An antibody Fv against a DUF3253 protein

Target, a DUF3253 domain-containing protein from Acidobacteriaceae: MKREESTIRATILHLLKQRGEGKTICPSEVARAIAGDTRSDWEPWMEPIRNVAAGMADEGRLQITQRGHPVNAATAKGPIRLRLP

Starting Fv: VH: QVQLVQSGAEVKKPGSSVKVSCKASGGKSFILGLSWVRQAPGQGLEWMGGINLILDTTNYAQKFQGRVTITADESTSTAYMELSSLRSEDTAVYYCARIDFVDGDDDDDYAGLEIIWGQGTTVTVSS VL: QSALTQPASVSASPGQSITISCTGTSSDFGDHDSVSWYQQHPGKAPKLLIFDDDKRESGVSHRFSGSKSGNTASLTISGLQAEDEADYYCSSGLSGNHKVFGTGTKVTVL

Predicted starting complex, target first:
Amino acid sequence: MKREESTIRATILHLLKQRGEGKTICPSEVARAIAGDTRSDWEPWMEPIRNVAAGMADEGRLQITQRGHPVNAATAKGPIRLRLP
Amino acid sequence: QVQLVQSGAEVKKPGSSVKVSCKASGGKSFILGLSWVRQAPGQGLEWMGGINLILDTTNYAQKFQGRVTITADESTSTAYMELSSLRSEDTAVYYCARIDFVDGDDDDDYAGLEIIWGQGTTVTVSS
Amino acid sequence: QSALTQPASVSASPGQSITISCTGTSSDFGDHDSVSWYQQHPGKAPKLLIFDDDKRESGVSHRFSGSKSGNTASLTISGLQAEDEADYYCSSGLSGNHKVFGTGTKVTVL
């Protein structure tokens, strides 16, 4: 669990750096980056990724948006995007 | 745009080893991972193994376990596949491939997906 | 690990539709395993057409469509054109971190 959290954090930051300033990524990109493109391998990572992203947002290290607007990760429903603050 | 550029063709004798390189252009890293796939003349695609730099893991197809080693050098954006104890049936084109994410709709929990293939490296094993 | 089963060849005339099957066991395709489809022209690297069973890769013609039901996935090519003459492979993950490829199907345009 702690190794998974640090892996997710590093992956989120790496993908955002590669995507470029002012751009966003989605949780499924993080999952596929960690586990590959096989759905049964990457899909279980989705909930842990959303939880870690919420924690990063609470720390001010990440912003979570829906349709371009910041949202509260704890209450947000449906698709989200991740970006650097 | 990432391109994967592989090392040139090689002719090897049975019992020797070959090491094929795969370099990502455009300054992108391999942290997302990379697979090696081969294709013997007139045959289908055969997965050999892959490396996941995020999890720091390497996986090999059982057929190649013990003969294949996959490594990466993040500082040069280059991955390597080494196959030892070569036999004539190892004559094939060897490809590297990675997943690349392309821009999707910002409103979706889903990105566009692309697999980037190297140009292939022909390895011929003959006496 | 066994390869996924595909027909060895399929042929049709320009403008017709063809469907290529890809059959695995239940362990090959589990409830959550996804299928990808690749096109390969002679002397070229494979090209991804379909991922996640039915999602087209960017830039792939809408003439290509994919589906999966049970242990069988299908690639359909409608409005067959000469440039569709190629080898086609399905792929699915098996028990983790590697892909299982299908046996391959040669499509011939008559």

Binder residues carry H: or L: for the heavy or light chain, and target residues have no prefix. Numbering is sequential along each chain. All structures here are computed, as are the binding outcomes drawn from them; nothing is measured.

The site is largely helical, with a nonpolar patch and a charged rim. H:Ile31, H:Leu32, H:Ile54 and H:Leu55 cover Thr11, His14, Leu15, Ala33 and Ile34, while H:Phe101 lies across Glu29, Arg32 and Ala33. Aspartates in CDR-H3 meet Arg50, Arg67 and Arg81, and the light chain holds Arg32 and the stretch from Asp37 to Ser40. Each design is made from, and compared with, the best so far, called the parent sequence.

Predicted affinity for the H:L55F and L:D52T variant goes down. In the parent sequence, H:Leu55 rests on Ile34 and L:Asp52 pairs with Arg32. The variant cannot be placed reliably, so either the added bulk or the lost charge could be responsible.

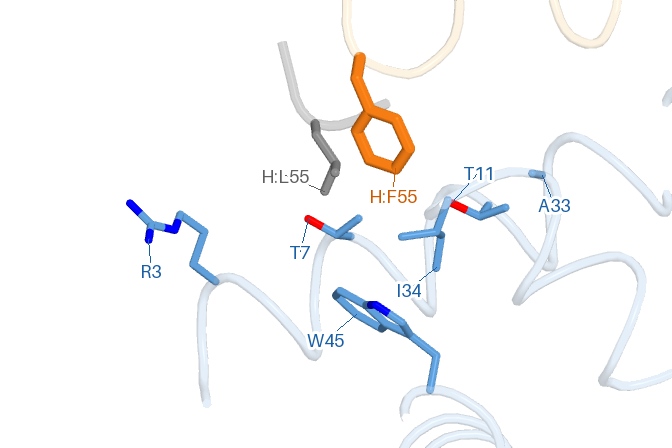
H:L55F near Ile34 and Trp45, with the old side chain gray, the new one orange and target residues blue. Here and below, any dashes link polar atoms that lie close in one sampled model; the text follows the consensus of the predictions, so the two can differ.

With H:A111D and H:I115V, computed binding comes out about equal to that of the parent sequence, which is kept. H:111 shifts its contact from Glu29 to Cys26, and H:115 has no lasting contact in either form. H:Asp103 gains a salt bridge to Lys23, perhaps offsetting the loss of bonds from H:Lys28 to Gln18 and from H:Asp109 to Ser28 and Arg50.

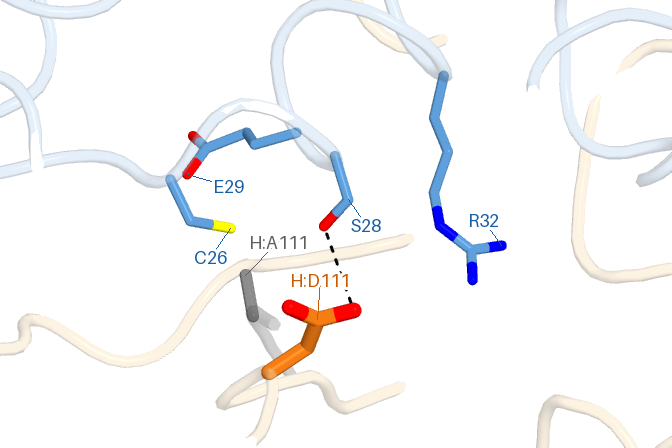
H:A111D with Cys26, Ser28, Glu29 and Arg32.

The binder with H:I54H and H:F101V is expected to bind less avidly than the parent sequence. Both original residues touch Ala33, with H:Ile54 also reaching Thr11 and H:Phe101 spanning Glu29 and Arg32. A polar ring at one position and a smaller side chain at the other may spoil this cover, but no dependable model shows how.

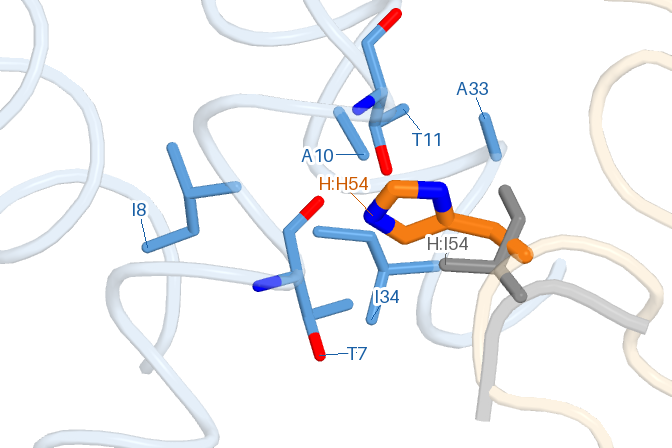
H:I54H laid onto the parent pose, near Thr11, Ala33 and Ile34.

Once H:D56S and L:G93M are made, the binder is predicted to grip more loosely. H:Asp56 has no persistent partner on the target, and L:Gly93 only grazes Thr38. Methionine may need room that glycine does not, although the variant's placement is too uncertain to tell.

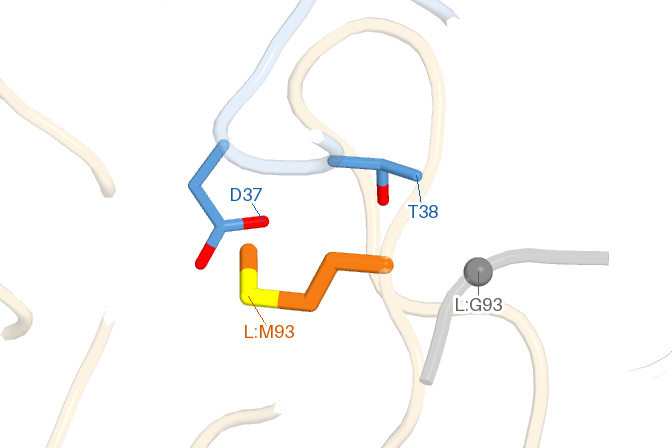
L:G93M laid onto the parent pose, beside Asp37 and Thr38.

Predicted affinity falls for the design with H:L55Y and H:I99L. The original side chains lie against Ile34 and Asp37 respectively, and the new arrangement is unresolved. This second setback with a ring at H:55 suggests that leucine fits better, though neither ring is tested alone.

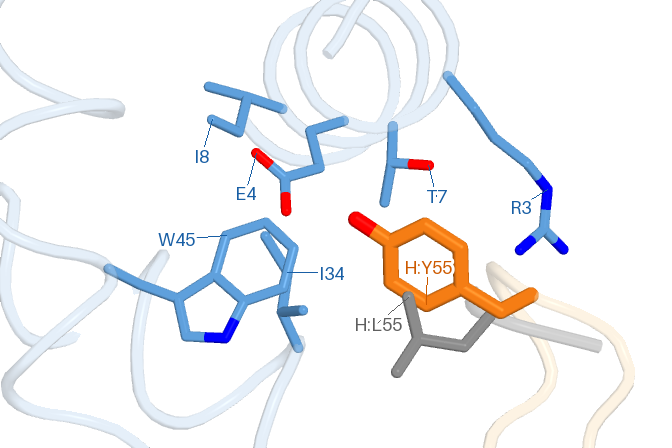
H:L55Y laid onto the parent pose, near Thr7, Ile34 and Trp45.

With H:F101R and L:D33Y, modelled binding comes out weaker. No trustworthy pose emerges, but arginine would bring positive charge to where phenylalanine lies against Arg32. Tyrosine could also disturb the contact of L:Asp33 with Thr38 and its hydrogen bond to Ser40.

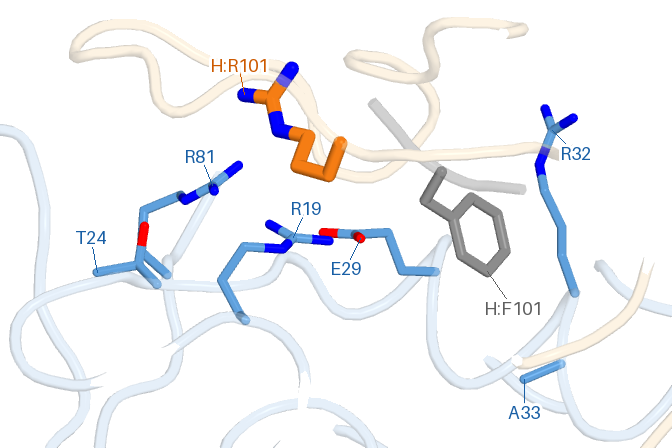
H:F101R with Arg19, Glu29, Arg32 and Ala33.

The binder with H:D108Y and L:N97R is expected to bind about as avidly as the parent sequence, and neither change is kept. Tyrosine settles against Pro79, which aspartate only brushed, while L:97 trades a faint contact with Ala35 for one with Asp41. H:Tyr110 gains a hydrogen bond to Arg39 and H:Ile54 leaves Thr11, so the gains and losses may cancel.

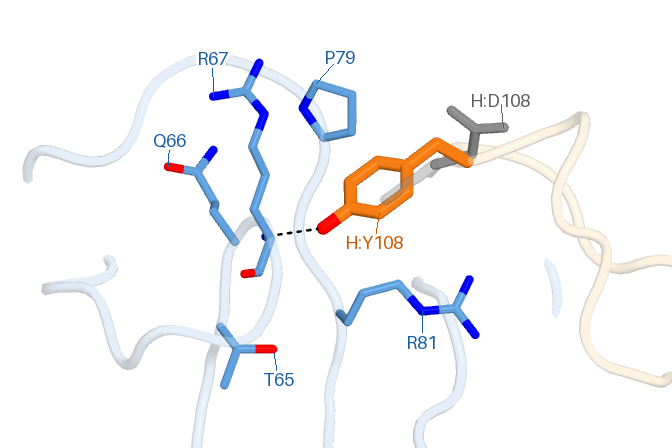
H:D108Y with Arg67, Pro79 and Arg81.

Once H:I54Y and H:D103E are made, the predicted grip loosens. Tyrosine may be too large for the place isoleucine occupies against Thr11 and Ala33. The glutamate preserves the charge of H:Asp103, which sits at the fringe of Arg19 and Lys23, but without a reliable structure neither change can be singled out.

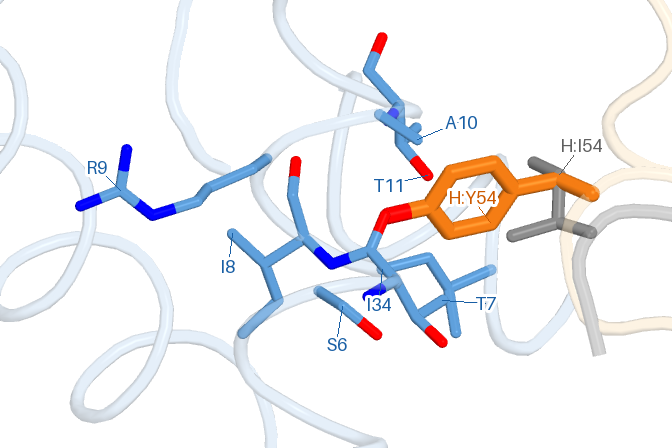
H:I54Y laid onto the parent pose, near Thr7, Ala10, Thr11 and Ile34.

Predicted affinity for the L:F51H and L:D52Q variant stays about the same, and the parent sequence stands. L:51 loses its slight touch on Arg32, and the salt bridge from L:52 to that arginine fades to a glancing contact. The bridges from H:Asp109 to Arg50 and L:Lys99 to Asp37 also go, while the H:Ala111 backbone gains a hydrogen bond to Arg32. These charge pairs may be worth little, as is common where water competes for them.

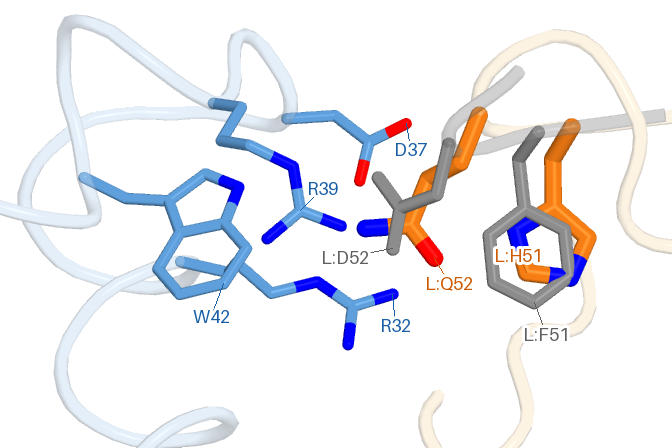
L:D52Q and L:F51H with Arg32, Asp37, Arg39 and Trp42.

With H:I54L and H:D103V, computed binding comes out weaker, and the complex has no well-defined pose. Leucine alters the branching of the side chain on Thr11 and Ala33, while valine removes an acid near Arg19 and Lys23. Shape, charge or both could matter.

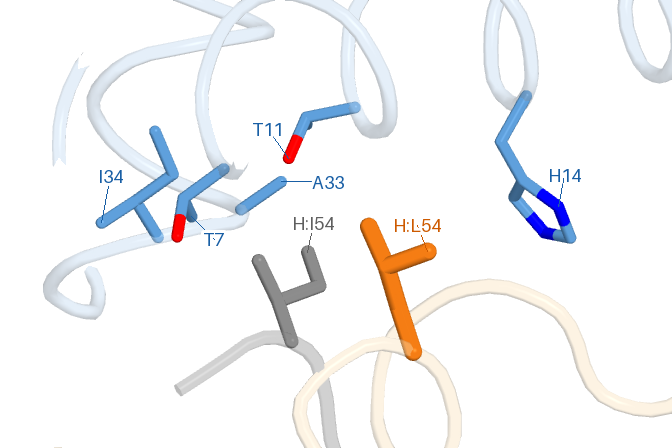
H:I54L with Thr11, His14, Ala33 and Ile34.

The binder with H:I31L is predicted to bind about as avidly as the parent sequence, so isoleucine stays. Either isomer rests on His14. The contacts of H:Lys28 with the Gln18 backbone, H:Ile54 with Thr11 and H:Asp109 with Arg50 disappear at no evident cost, which suggests that they are dispensable.

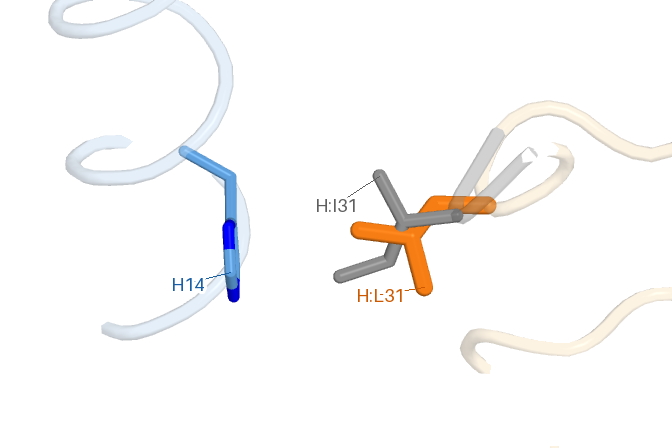
H:I31L beside His14.

Once H:A111P and L:N97G are made, the binder is predicted to grip far more tightly, and this design becomes the parent sequence. Where alanine met only Glu29, proline fits against Cys26, Glu29 and Arg32, and its ring may also steady CDR-H3. L:Asn97 skimmed Ala35, whereas glycine forms a backbone hydrogen bond to Asp41, perhaps because it lets the loop turn more freely. H:Asp103 pairs with Lys23, and the contacts lost with H:I31L are lost again. The H:A111D design also reached Cys26 and Lys23 without benefit, so proline's broader fit and the bond to Asp41 are likelier causes, in unknown shares.

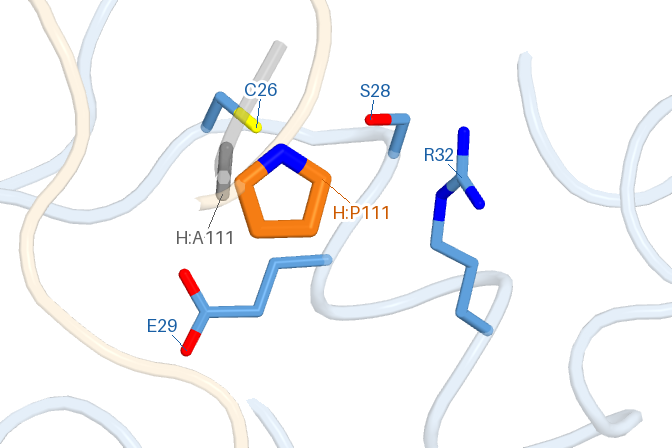
H:A111P with Cys26, Ser28, Glu29 and Arg32.

Predicted affinity for the H:L32F variant goes up, and the change is carried forward. In the current parent sequence leucine contacts Ala33, while phenylalanine spans both Leu15 and Ala33. As the only change it earns the credit, probably by covering more of the nonpolar patch, even though L:Asp52 now lies close to the like-charged Asp37.

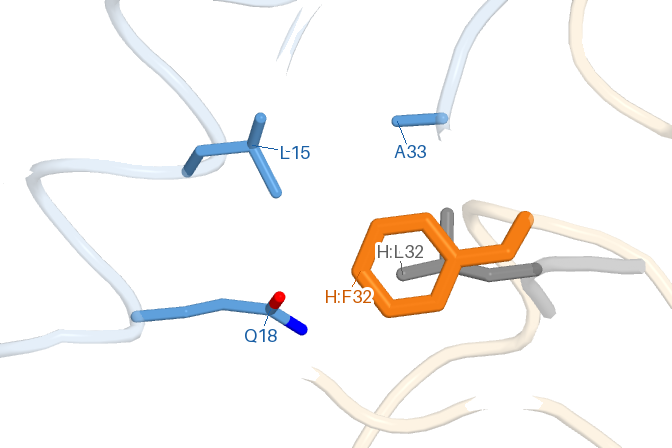
H:L32F with Leu15, Gln18 and Ala33.

With H:I54F and H:D107M, modelled binding comes out far weaker. The ring at H:54 lies on Ala10 and Thr11, abandoning the hold of isoleucine on Ala33 and Ile34. Methionine still touches Arg67 but cannot form the salt bridge that aspartate makes in the parent sequence. Either loss could be costly, and a new contact between L:His32 and Ser40 does not compensate.

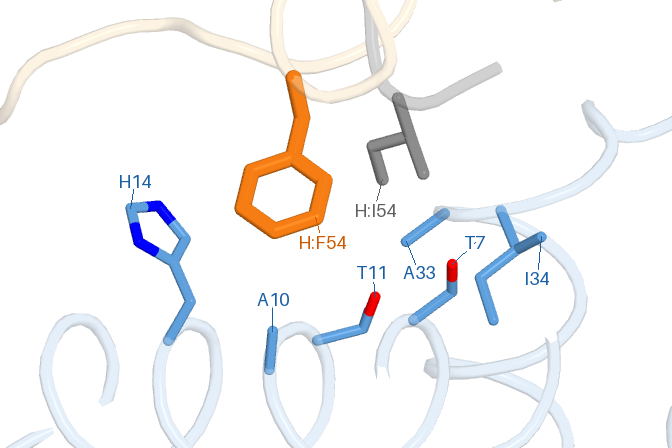
H:I54F with Ala10, Thr11, Ala33 and Ile34.

The binder with H:D107E and L:L94I is expected to bind about as avidly as the parent sequence, which is retained. Glutamate gives up the Arg67 bridge and merely brushes Pro79, while L:94 stays at the edge of Thr38 and Asp41. In possible compensation, Asp37 pairs with L:Lys99 and is no longer close to L:Asp52.

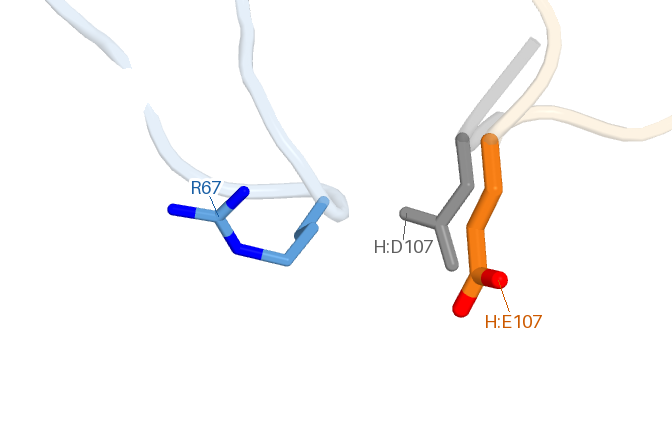
H:D107E with Arg67.

Once L:S34E and L:G93D are made, the binder is predicted to hold the target more loosely. Glutamate turns a marginal contact with Arg39 into a salt bridge. Aspartate, however, presses on Thr38, which glycine hardly reached, and puts negative charge beside Asp37. Repulsion or crowding there plausibly outweighs the new bridge.

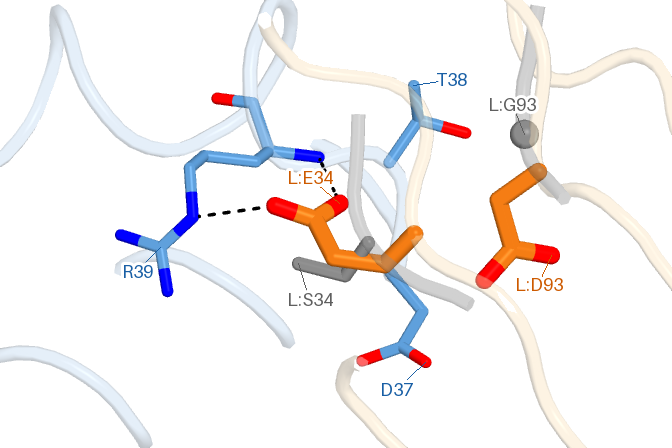
L:S34E and L:G93D with Asp37, Thr38 and Arg39.

Predicted affinity rises for the H:S29D and L:S95G variant, and both changes are kept. H:Asp29 lies against His14, where serine only skirted His14 and Gln18. L:Gly95 remains in light contact with Ser40 and Asp41 and now grazes Thr38. A better fit at His14 or a more pliable CDR-L3 may help, but these small shifts do not settle the cause.

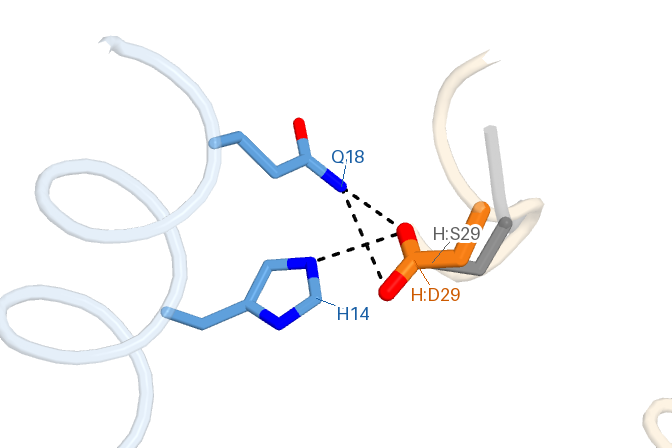
H:S29D with His14 and Gln18.

The best design carries H:S29D, H:L32F, H:A111P, L:S95G and L:N97G. It has a confidently modelled interface and is predicted to bind far better than the starting Fv.

Final Fv: VH: QVQLVQSGAEVKKPGSSVKVSCKASGGKDFIFGLSWVRQAPGQGLEWMGGINLILDTTNYAQKFQGRVTITADESTSTAYMELSSLRSEDTAVYYCARIDFVDGDDDDDYPGLEIIWGQGTTVTVSS VL: QSALTQPASVSASPGQSITISCTGTSSDFGDHDSVSWYQQHPGKAPKLLIFDDDKRESGVSHRFSGSKSGNTASLTISGLQAEDEADYYCSSGLGGGHKVFGTGTKVTVL

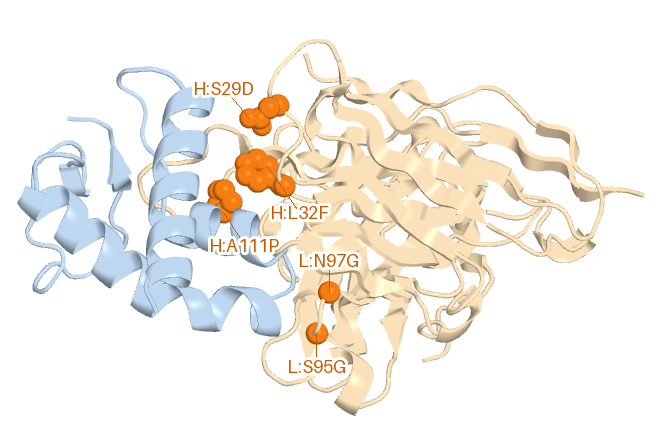
The final complex, with the target pale blue, the binder pale orange and the side chains that differ from the start as orange spheres.

Against this target, the predictions favor a closely fitted nonpolar core around Ala33. Phenylalanine at H:32, reaching Leu15, is the one improvement shown in isolation. The rest of the favored core is H:Ile54 and H:Leu55 on Ile34, H:Phe101 across Glu29, Arg32 and Ala33, and proline at H:111 against Cys26, Glu29 and Arg32. Either isoleucine or leucine serves at H:31.

Around that core, they favor aspartates at H:29 beside His14, at H:103 facing Arg19 and Lys23, at H:106 facing Arg81 and at L:33 bonding to Ser40. They also favor a glycine-rich CDR-L3 whose backbone meets Asp41. Several other salt bridges appear expendable. The changes to avoid, all judged from paired substitutions, are rings at H:54 or H:55, valine or arginine in place of H:Phe101, and bulk or negative charge at L:93 beside Asp37 and Thr38.